Student: The Rieske (2Fe-2S) protein from Leucobacter allii offers a site where exposed strands and loops mix greasy side chains with charged ones. How does a small helical binder cover the first kind while satisfying the second?

The target is: MSGGIDIGAWQDFPDRTLVRVEVGGMELGVCRWGERIYAFRNACPHEGAPLCAGFLQKKLTAETSIARGAPDVALTVSEDEPVVLCPWHRWEFQLEDGAAAAPGFRMRTYRVRREADRVVLSLGRK

The starting 81-residue minibinder is: SIKFSLSQLFSLAETFVKNAKNEEELHLAVRVFIHLLIKFIASLDEDTEDYKKAKELKNELLSEKRLSSSDLLKMIKEFAN

Structure prediction before any mutation:
Amino acid sequence: MSGGIDIGAWQDFPDRTLVRVEVGGMELGVCRWGERIYAFRNACPHEGAPLCAGFLQKKLTAETSIARGAPDVALTVSEDEPVVLCPWHRWEFQLEDGAAAAPGFRMRTYRVRREADRVVLSLGRK
Amino acid sequence: SIKFSLSQLFSLAETFVKNAKNEEELHLAVRVFIHLLIKFIASLDEDTEDYKKAKELKNELLSEKRLSSSDLLKMIKEFAN
């Protein structure tokens, strides 16, 4: 069994909450979203902001149209696609894969899973 | 999707910012504007002036600390000219 690290009880991670965890001198953010759980480096790839001090949001998609001869915008909020917003700047990253809304940076993510009532982190690789 | 002119995009952004009644609505307005800028930029040839203006404004918004409504409106107007 390679690299699995028990980082706490499932109950230590309240739903829809950014939780800071230290593992081997590395600071991580962990976030539950219903039955799913995510882990990411607590450092924004832009300028190092602590992402756990940021804002948990849902993925936003904006579609443009012309309504009655004028520009209009239709917004879609993806209920099951959480993102974290940087507390310093307006960068936002998907918790699933670290993809940013804007090009240039990707948030470092880690595999994490529930095993019974424990949460297990994998640092090995992607 | 319908392609906007840069003038239309700036007009939408001004409307969103002016209509924001609190910090939460202002934050959402700016968030929407950035997403629209990203989409607009992706639809353009890199050689156009509109591409350069939109990209510069996007980078400014992503690099600045939070700005007031008046600061945002001023910034949008400066880039529109």
């Amino acid at each position: 069994m390679s690299g699995g690290i028990d980082i706490g009880a499932w109950q230590d991670f309240p739903d829809r909450t950014l939780v800071r965890v230290e593992v081997g001198g590395m600071e991580l953010g962990v976030c539950r979203w219903g039955e799913r759980i995510y882990a990411f480096r607590n450092a924004c790839p832009h300028e190092g902001a602590p992402l756990c001090a940021g804002f948990l949001q849902k993925k936003l998609t904006a579609e443009t149209s012309i309504a009655r001869g004028a520009p209009d915008v239709a917004l879609t909020v993806s209920e099951d696609e959480p993102v974290v917003l940087c507390p310093w700047h307006r960068w936002e990253f998907q918790l699933e894969d670290g993809a940013a809304a804007a090009p240039g940076f990707r948030m470092r993510t880690y595999r994490v899973r529930r095993e019974a009532d424990r949460v297990v982190l994998s640092l090995g690789r992607k | 999707s319908i392609k906007f002119s840069l003038s239309q995009l700036f007009s939408l952004a001004e409307t969103f910012v002016k209509n924001a009644k609190n910090e939460e609505e202002l934050h959402l307005a700016v968030r929407v504007f950035i997403h629209l800028l990203i989409k607009f930029i992706a639809s353009l040839d890199e050689d156009t002036e509109d591409y350069k203006k939109a990209k510069e404004l996007k980078n400014e918004l992503l690099s600045e600390k939070r700005l007031s409504s008046s600061d945002l409106l001023k910034m949008i107007k400066e880039f529109a000219n």

Tutor: We can follow mutations in the binder, comparing each mutant with the incumbent, the best design so far. All structures and effects here are computed, and none has been confirmed by experiment. Residues belong to the binder unless I assign them to the target.

Student: What does L12F+L62I do?

Tutor: It is predicted to bind far worse. In the starting design, L12 of helix 1 rests on target P71 and V73, while L62 of helix 3 lies against target R90 and W91. Added bulk or altered branching may spoil these fits, but the mutant cannot be placed reliably.

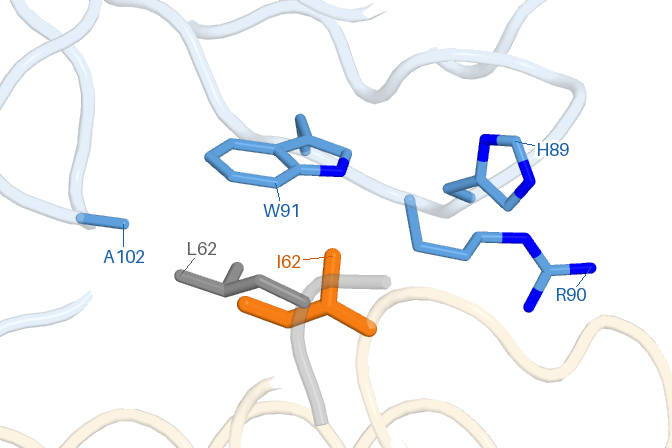
L62I near target R90 and W91, with the old side chain gray, the new one orange and target residues blue. Throughout, dashed lines are the polar contacts of just the one model drawn; the text follows the consensus of the predictions, so the two can differ.

Student: And K65R+R66M?

Tutor: This ranks higher and becomes the incumbent. Loop residue K65 only grazes target W88, whereas arginine settles against it, perhaps because its flat guanidinium suits an aromatic ring. R66M also removes a positive charge near target R90, so either mutation could be responsible.

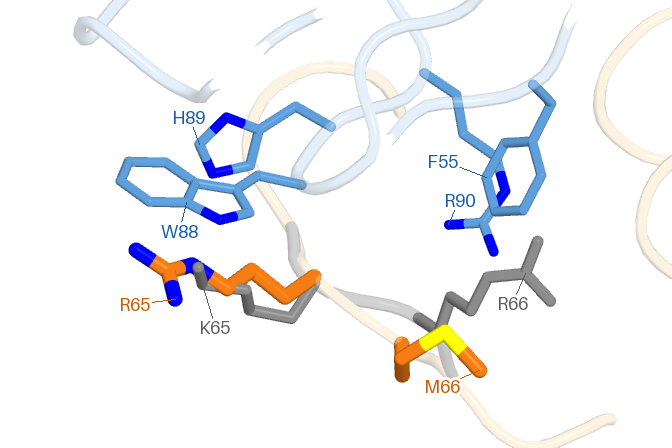
K65R and R66M with target F55, W88, H89 and R90.

Student: What about I2E+V30R?

Tutor: The predicted effect is positive, and both are carried forward. In helix 2, V30 has no steady partner in the incumbent, but arginine reaches far enough to hydrogen-bond to the backbone of target H89. Near the N-terminus, E2 keeps isoleucine's contact with target I66 but loses its backbone hydrogen bonding to target T64.

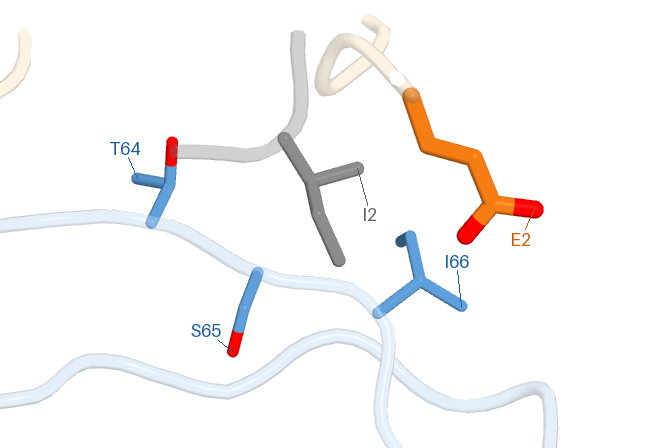
I2E beside target T64, S65 and I66.

Student: How does E2R+F4W+R30E fare?

Tutor: It scores below the incumbent. E30 trades the backbone bond for a salt bridge with target R90, and W4 bonds to the backbone of target S65. However, R2 and W4 largely let go of target I66, and helix 1 loses hydrophobic contacts, which may outweigh the new polar ones.

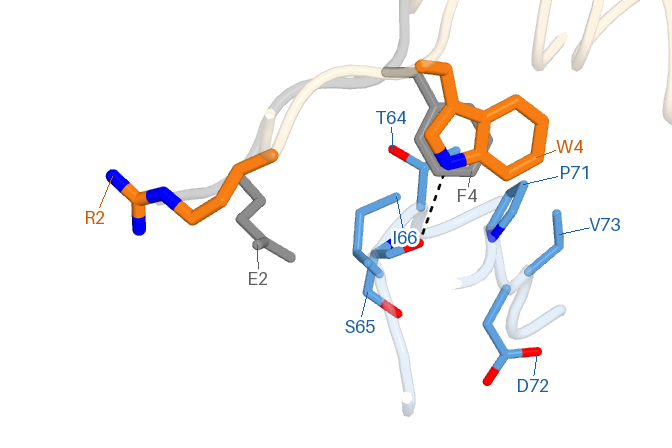
F4W and E2R along target T64 to I66 and P71 to V73.

Student: What happens with F16Y+R31N?

Tutor: This is expected to be a far weaker binder. R31 in helix 2 does three jobs: it bonds to the backbone of target K58, lies across target L60 and L85, and forms a salt bridge with target E92. Asparagine lacks that reach and charge, while Y16 adds a hydroxyl to a ring touching target V73. With no dependable structure, the cause stays uncertain.

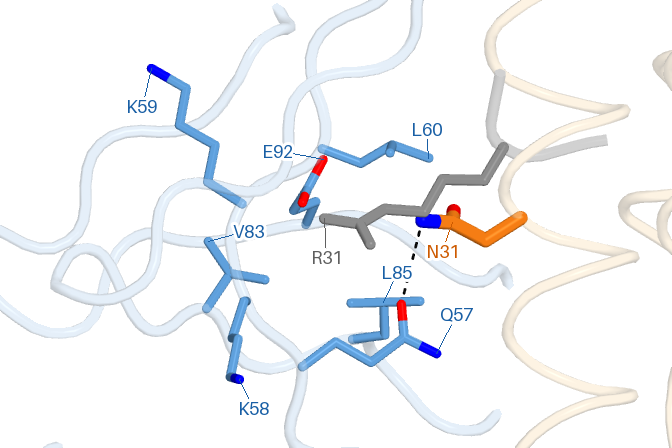
R31N with target K58, L60, L85 and E92.

Student: And H27Q+L28T, both in helix 2?

Tutor: That ranks lower. Glutamine still touches target R90 but drops histidine's hydrogen bond to it. Neither residue at position 28 has a steady target contact, though threonine may favor the helix less than leucine does.

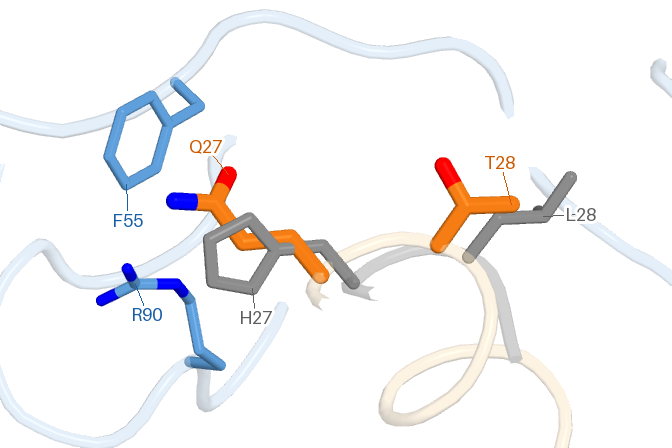
H27Q and L28T near target F55 and R90.

Student: What of H27S+K39H?

Tutor: The predicted effect is strongly negative. Serine scarcely reaches target R90. Further along helix 2, H39 touches target E63 and T64 but loses lysine's salt bridge to that glutamate, as one would expect of a shorter, mostly neutral side chain.

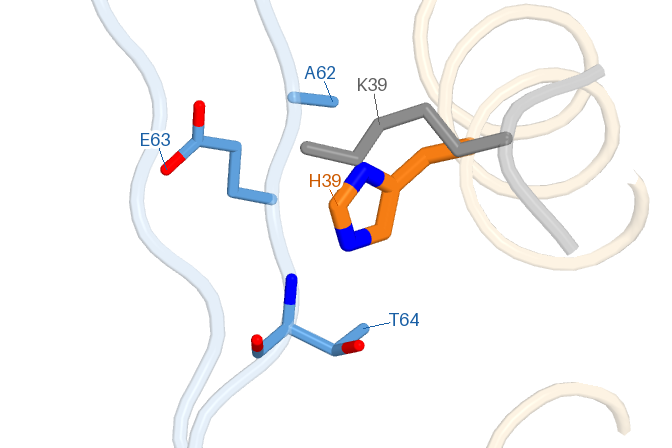
K39H beside target A62, E63 and T64.

Student: How about H27Q+R65K?

Tutor: It scores far below the incumbent. Here Q27 keeps the hydrogen bond to target R90 but not the close fit, and K65 still meets target W88 and H89. Such modest contact changes don't explain so large a drop.

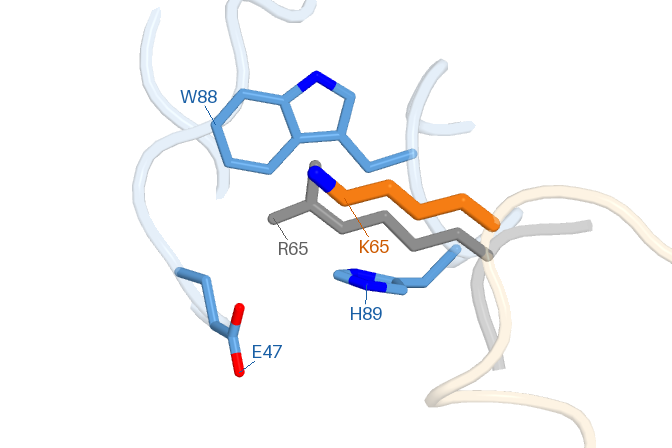
R65K with target E47, W88 and H89.

Student: And F16L+R30L?

Tutor: The two designs rank about level, so the incumbent stays. The smaller L16 no longer holds target V73, and L30 exchanges the backbone bond to target H89 for contact with target R90. Either both lost contacts are dispensable or the effects offset each other.

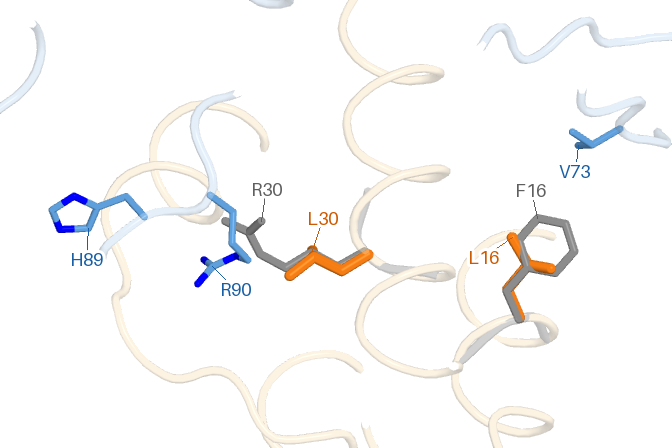
R30L and F16L with target V73, H89 and R90.

Student: What does L12I+R65M do?

Tutor: It is predicted to bind much worse. I12 keeps target P71 and adds target V73, but M65 only brushes target W88, and R30 ends up near the like charge of target R90. Losing arginine's contact with the ring is one plausible cause, though isoleucine's branching could also disturb helix 1.

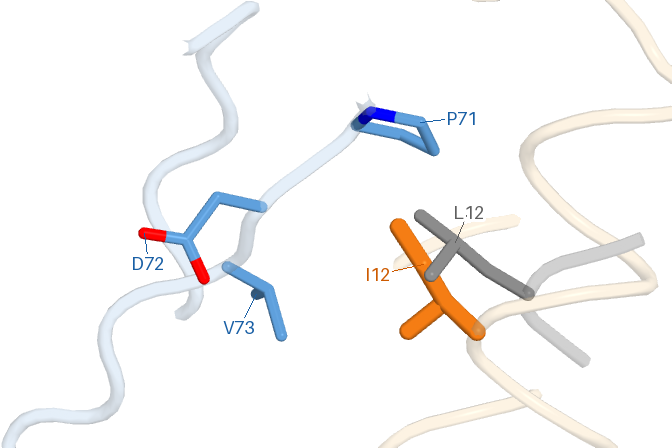
L12I against target P71, D72 and V73.

Student: And I38M+E64D?

Tutor: This ranks far lower. I38 in helix 2 covers target A101, A102 and P103, and methionine misses the proline. Loop residue D64 gains a backbone bond to target W88, but L62 loses its own to target W91, suggesting that this end of the binder sits less well.

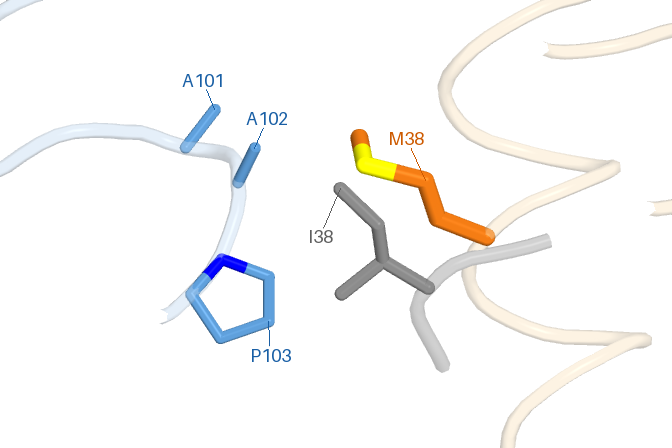
I38M with target A101, A102 and P103.

Student: What about T48S+S63N+E64S?

Tutor: This is expected to be a stronger binder, and it takes over as incumbent. At the end of helix 3, S63 only skims target H89, whereas the longer asparagine hydrogen-bonds to target H46. Positions 48 and 64 make little or no contact before or after, so that bond is the likeliest explanation, though it is not isolated.

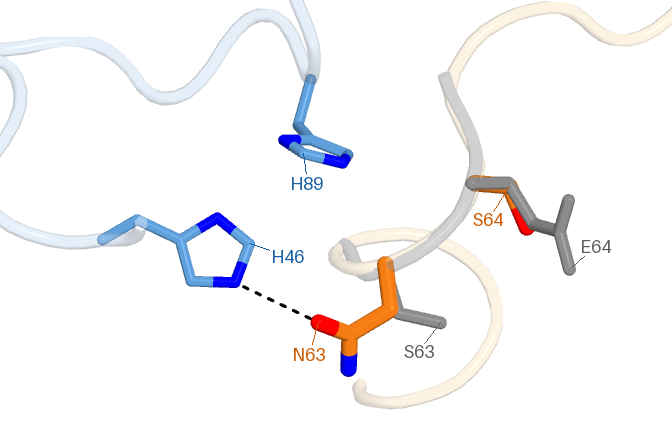
S63N and E64S near target H46 and H89.

Student: How does F4V+M66G fare?

Tutor: It scores above the incumbent and replaces it. Valine keeps target T64 and I66 while giving up phenylalanine's contacts with target S65 and P71. L36 now reaches target T64, so less bulk may let helix 2 settle closer. Position 66 has no steady partner either way, but glycine could relax its loop.

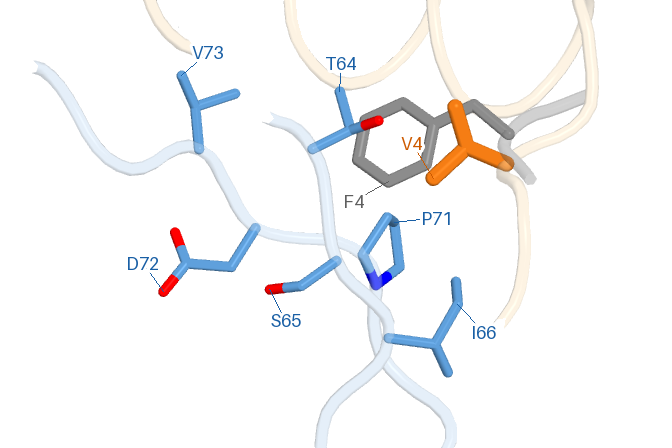
F4V with target T64 to I66 and P71 to V73.

Student: And K3L+Q8M+H35E?

Tutor: The predicted effect is negative, and large. H35 in helix 2 rests on target L60 and hydrogen-bonds to target E92. Glutamate loses both and touches target A62 instead, plausibly repelled by that like charge. L3 meets target I66 and M8 spreads from target P71 to V73, but the whole binder shifts.

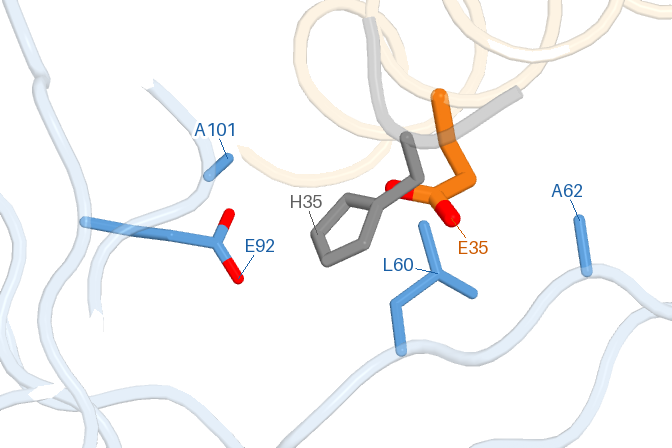
H35E with target L60, A62, E92 and A101.

Student: What happens with F16L+R31K?

Tutor: It is predicted to bind far worse, and its placement is unreliable. Since F16L was tolerated alongside R30L, suspicion falls on R31K. Lysine keeps the charge but presumably cannot bridge target E92 and the backbone of target K58 as a forked guanidinium does.

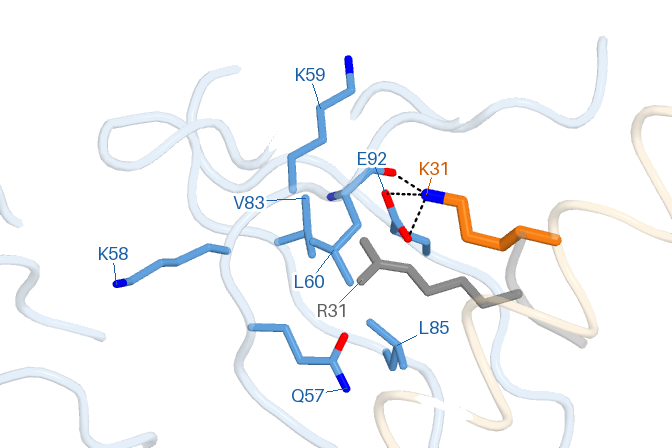
R31K with target K58, L60, L85 and E92.

Student: And H27E+R30S+V32E?

Tutor: That ranks much lower. E27 leaves target R90 to bond with target Q57, and S30 loses the bond to target H89. Where valine makes a greasy contact with target L75, E32 puts a charge against target L60 and L75, probably at a cost in lost hydration.

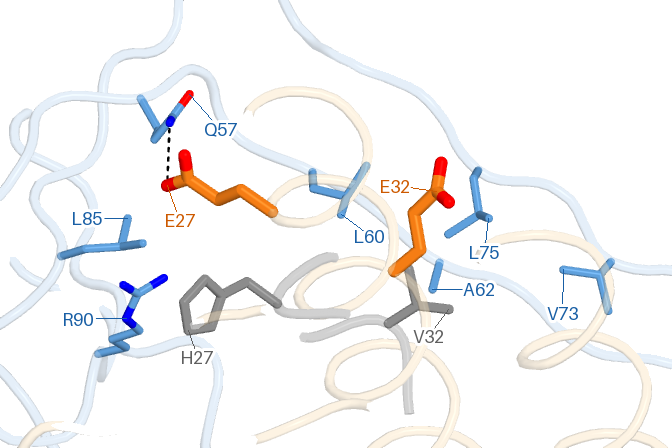
V32E and H27E with target Q57, L60, L75 and R90.

Student: What does E2Y+R30S do?

Tutor: It is expected to be a weaker binder. Tyrosine adds target S65 to the contact with target I66, but V4 slips off that isoleucine. Serine at position 30 again finds no steady partner, and H27 loses target R90, so the extra aromatic surface apparently does not compensate.

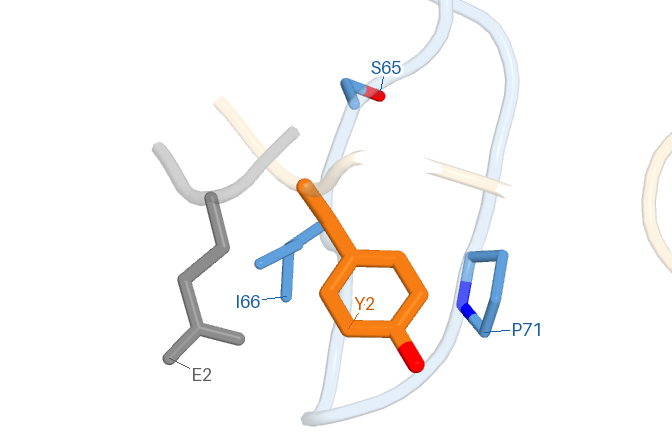
E2Y beside target S65, I66 and P71.

Student: Which design is best overall?

Tutor: The incumbent reached with F4V+M66G, which ranks far above the start and has a confidently predicted interface. It carries I2E+F4V+V30R+T48S+S63N+E64S+K65R+R66G.

Its sequence is: SEKVSLSQLFSLAETFVKNAKNEEELHLARRVFIHLLIKFIASLDEDSEDYKKAKELKNELLNSRGLSSSDLLKMIKEFAN

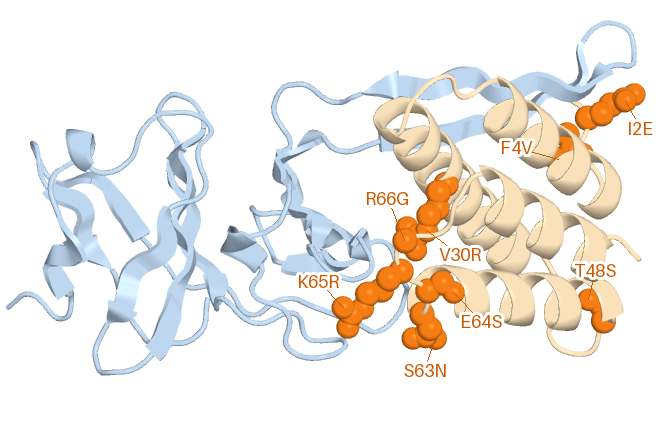
The final complex, with the target pale blue, the binder pale orange and side chains that differ from the start as orange spheres.

Student: So what does this target want from a binder?

Tutor: The predictions favor an interface centered on helix 2, with the caveat that mutations always came in groups. Arginine at 31 and histidine at 35 engage target E92 while covering target L60, lysine at 39 pairs with target E63, and histidine at 27 lies against target R90. Aliphatic side chains at 12, 32, 36 and 38 cover the target's hydrophobic patches, and a compact valine suits position 4.

Near the target's histidines and tryptophans, they favor leucine at 62, asparagine at 63 and arginine at 65. Position 30 seems to accept arginine or leucine, while mutants with serine or glutamate there rank lower.

They disfavor acids facing target E92 or the target's leucines, and swaps that look conservative but change shape, such as lysine for arginine at 31 or 65.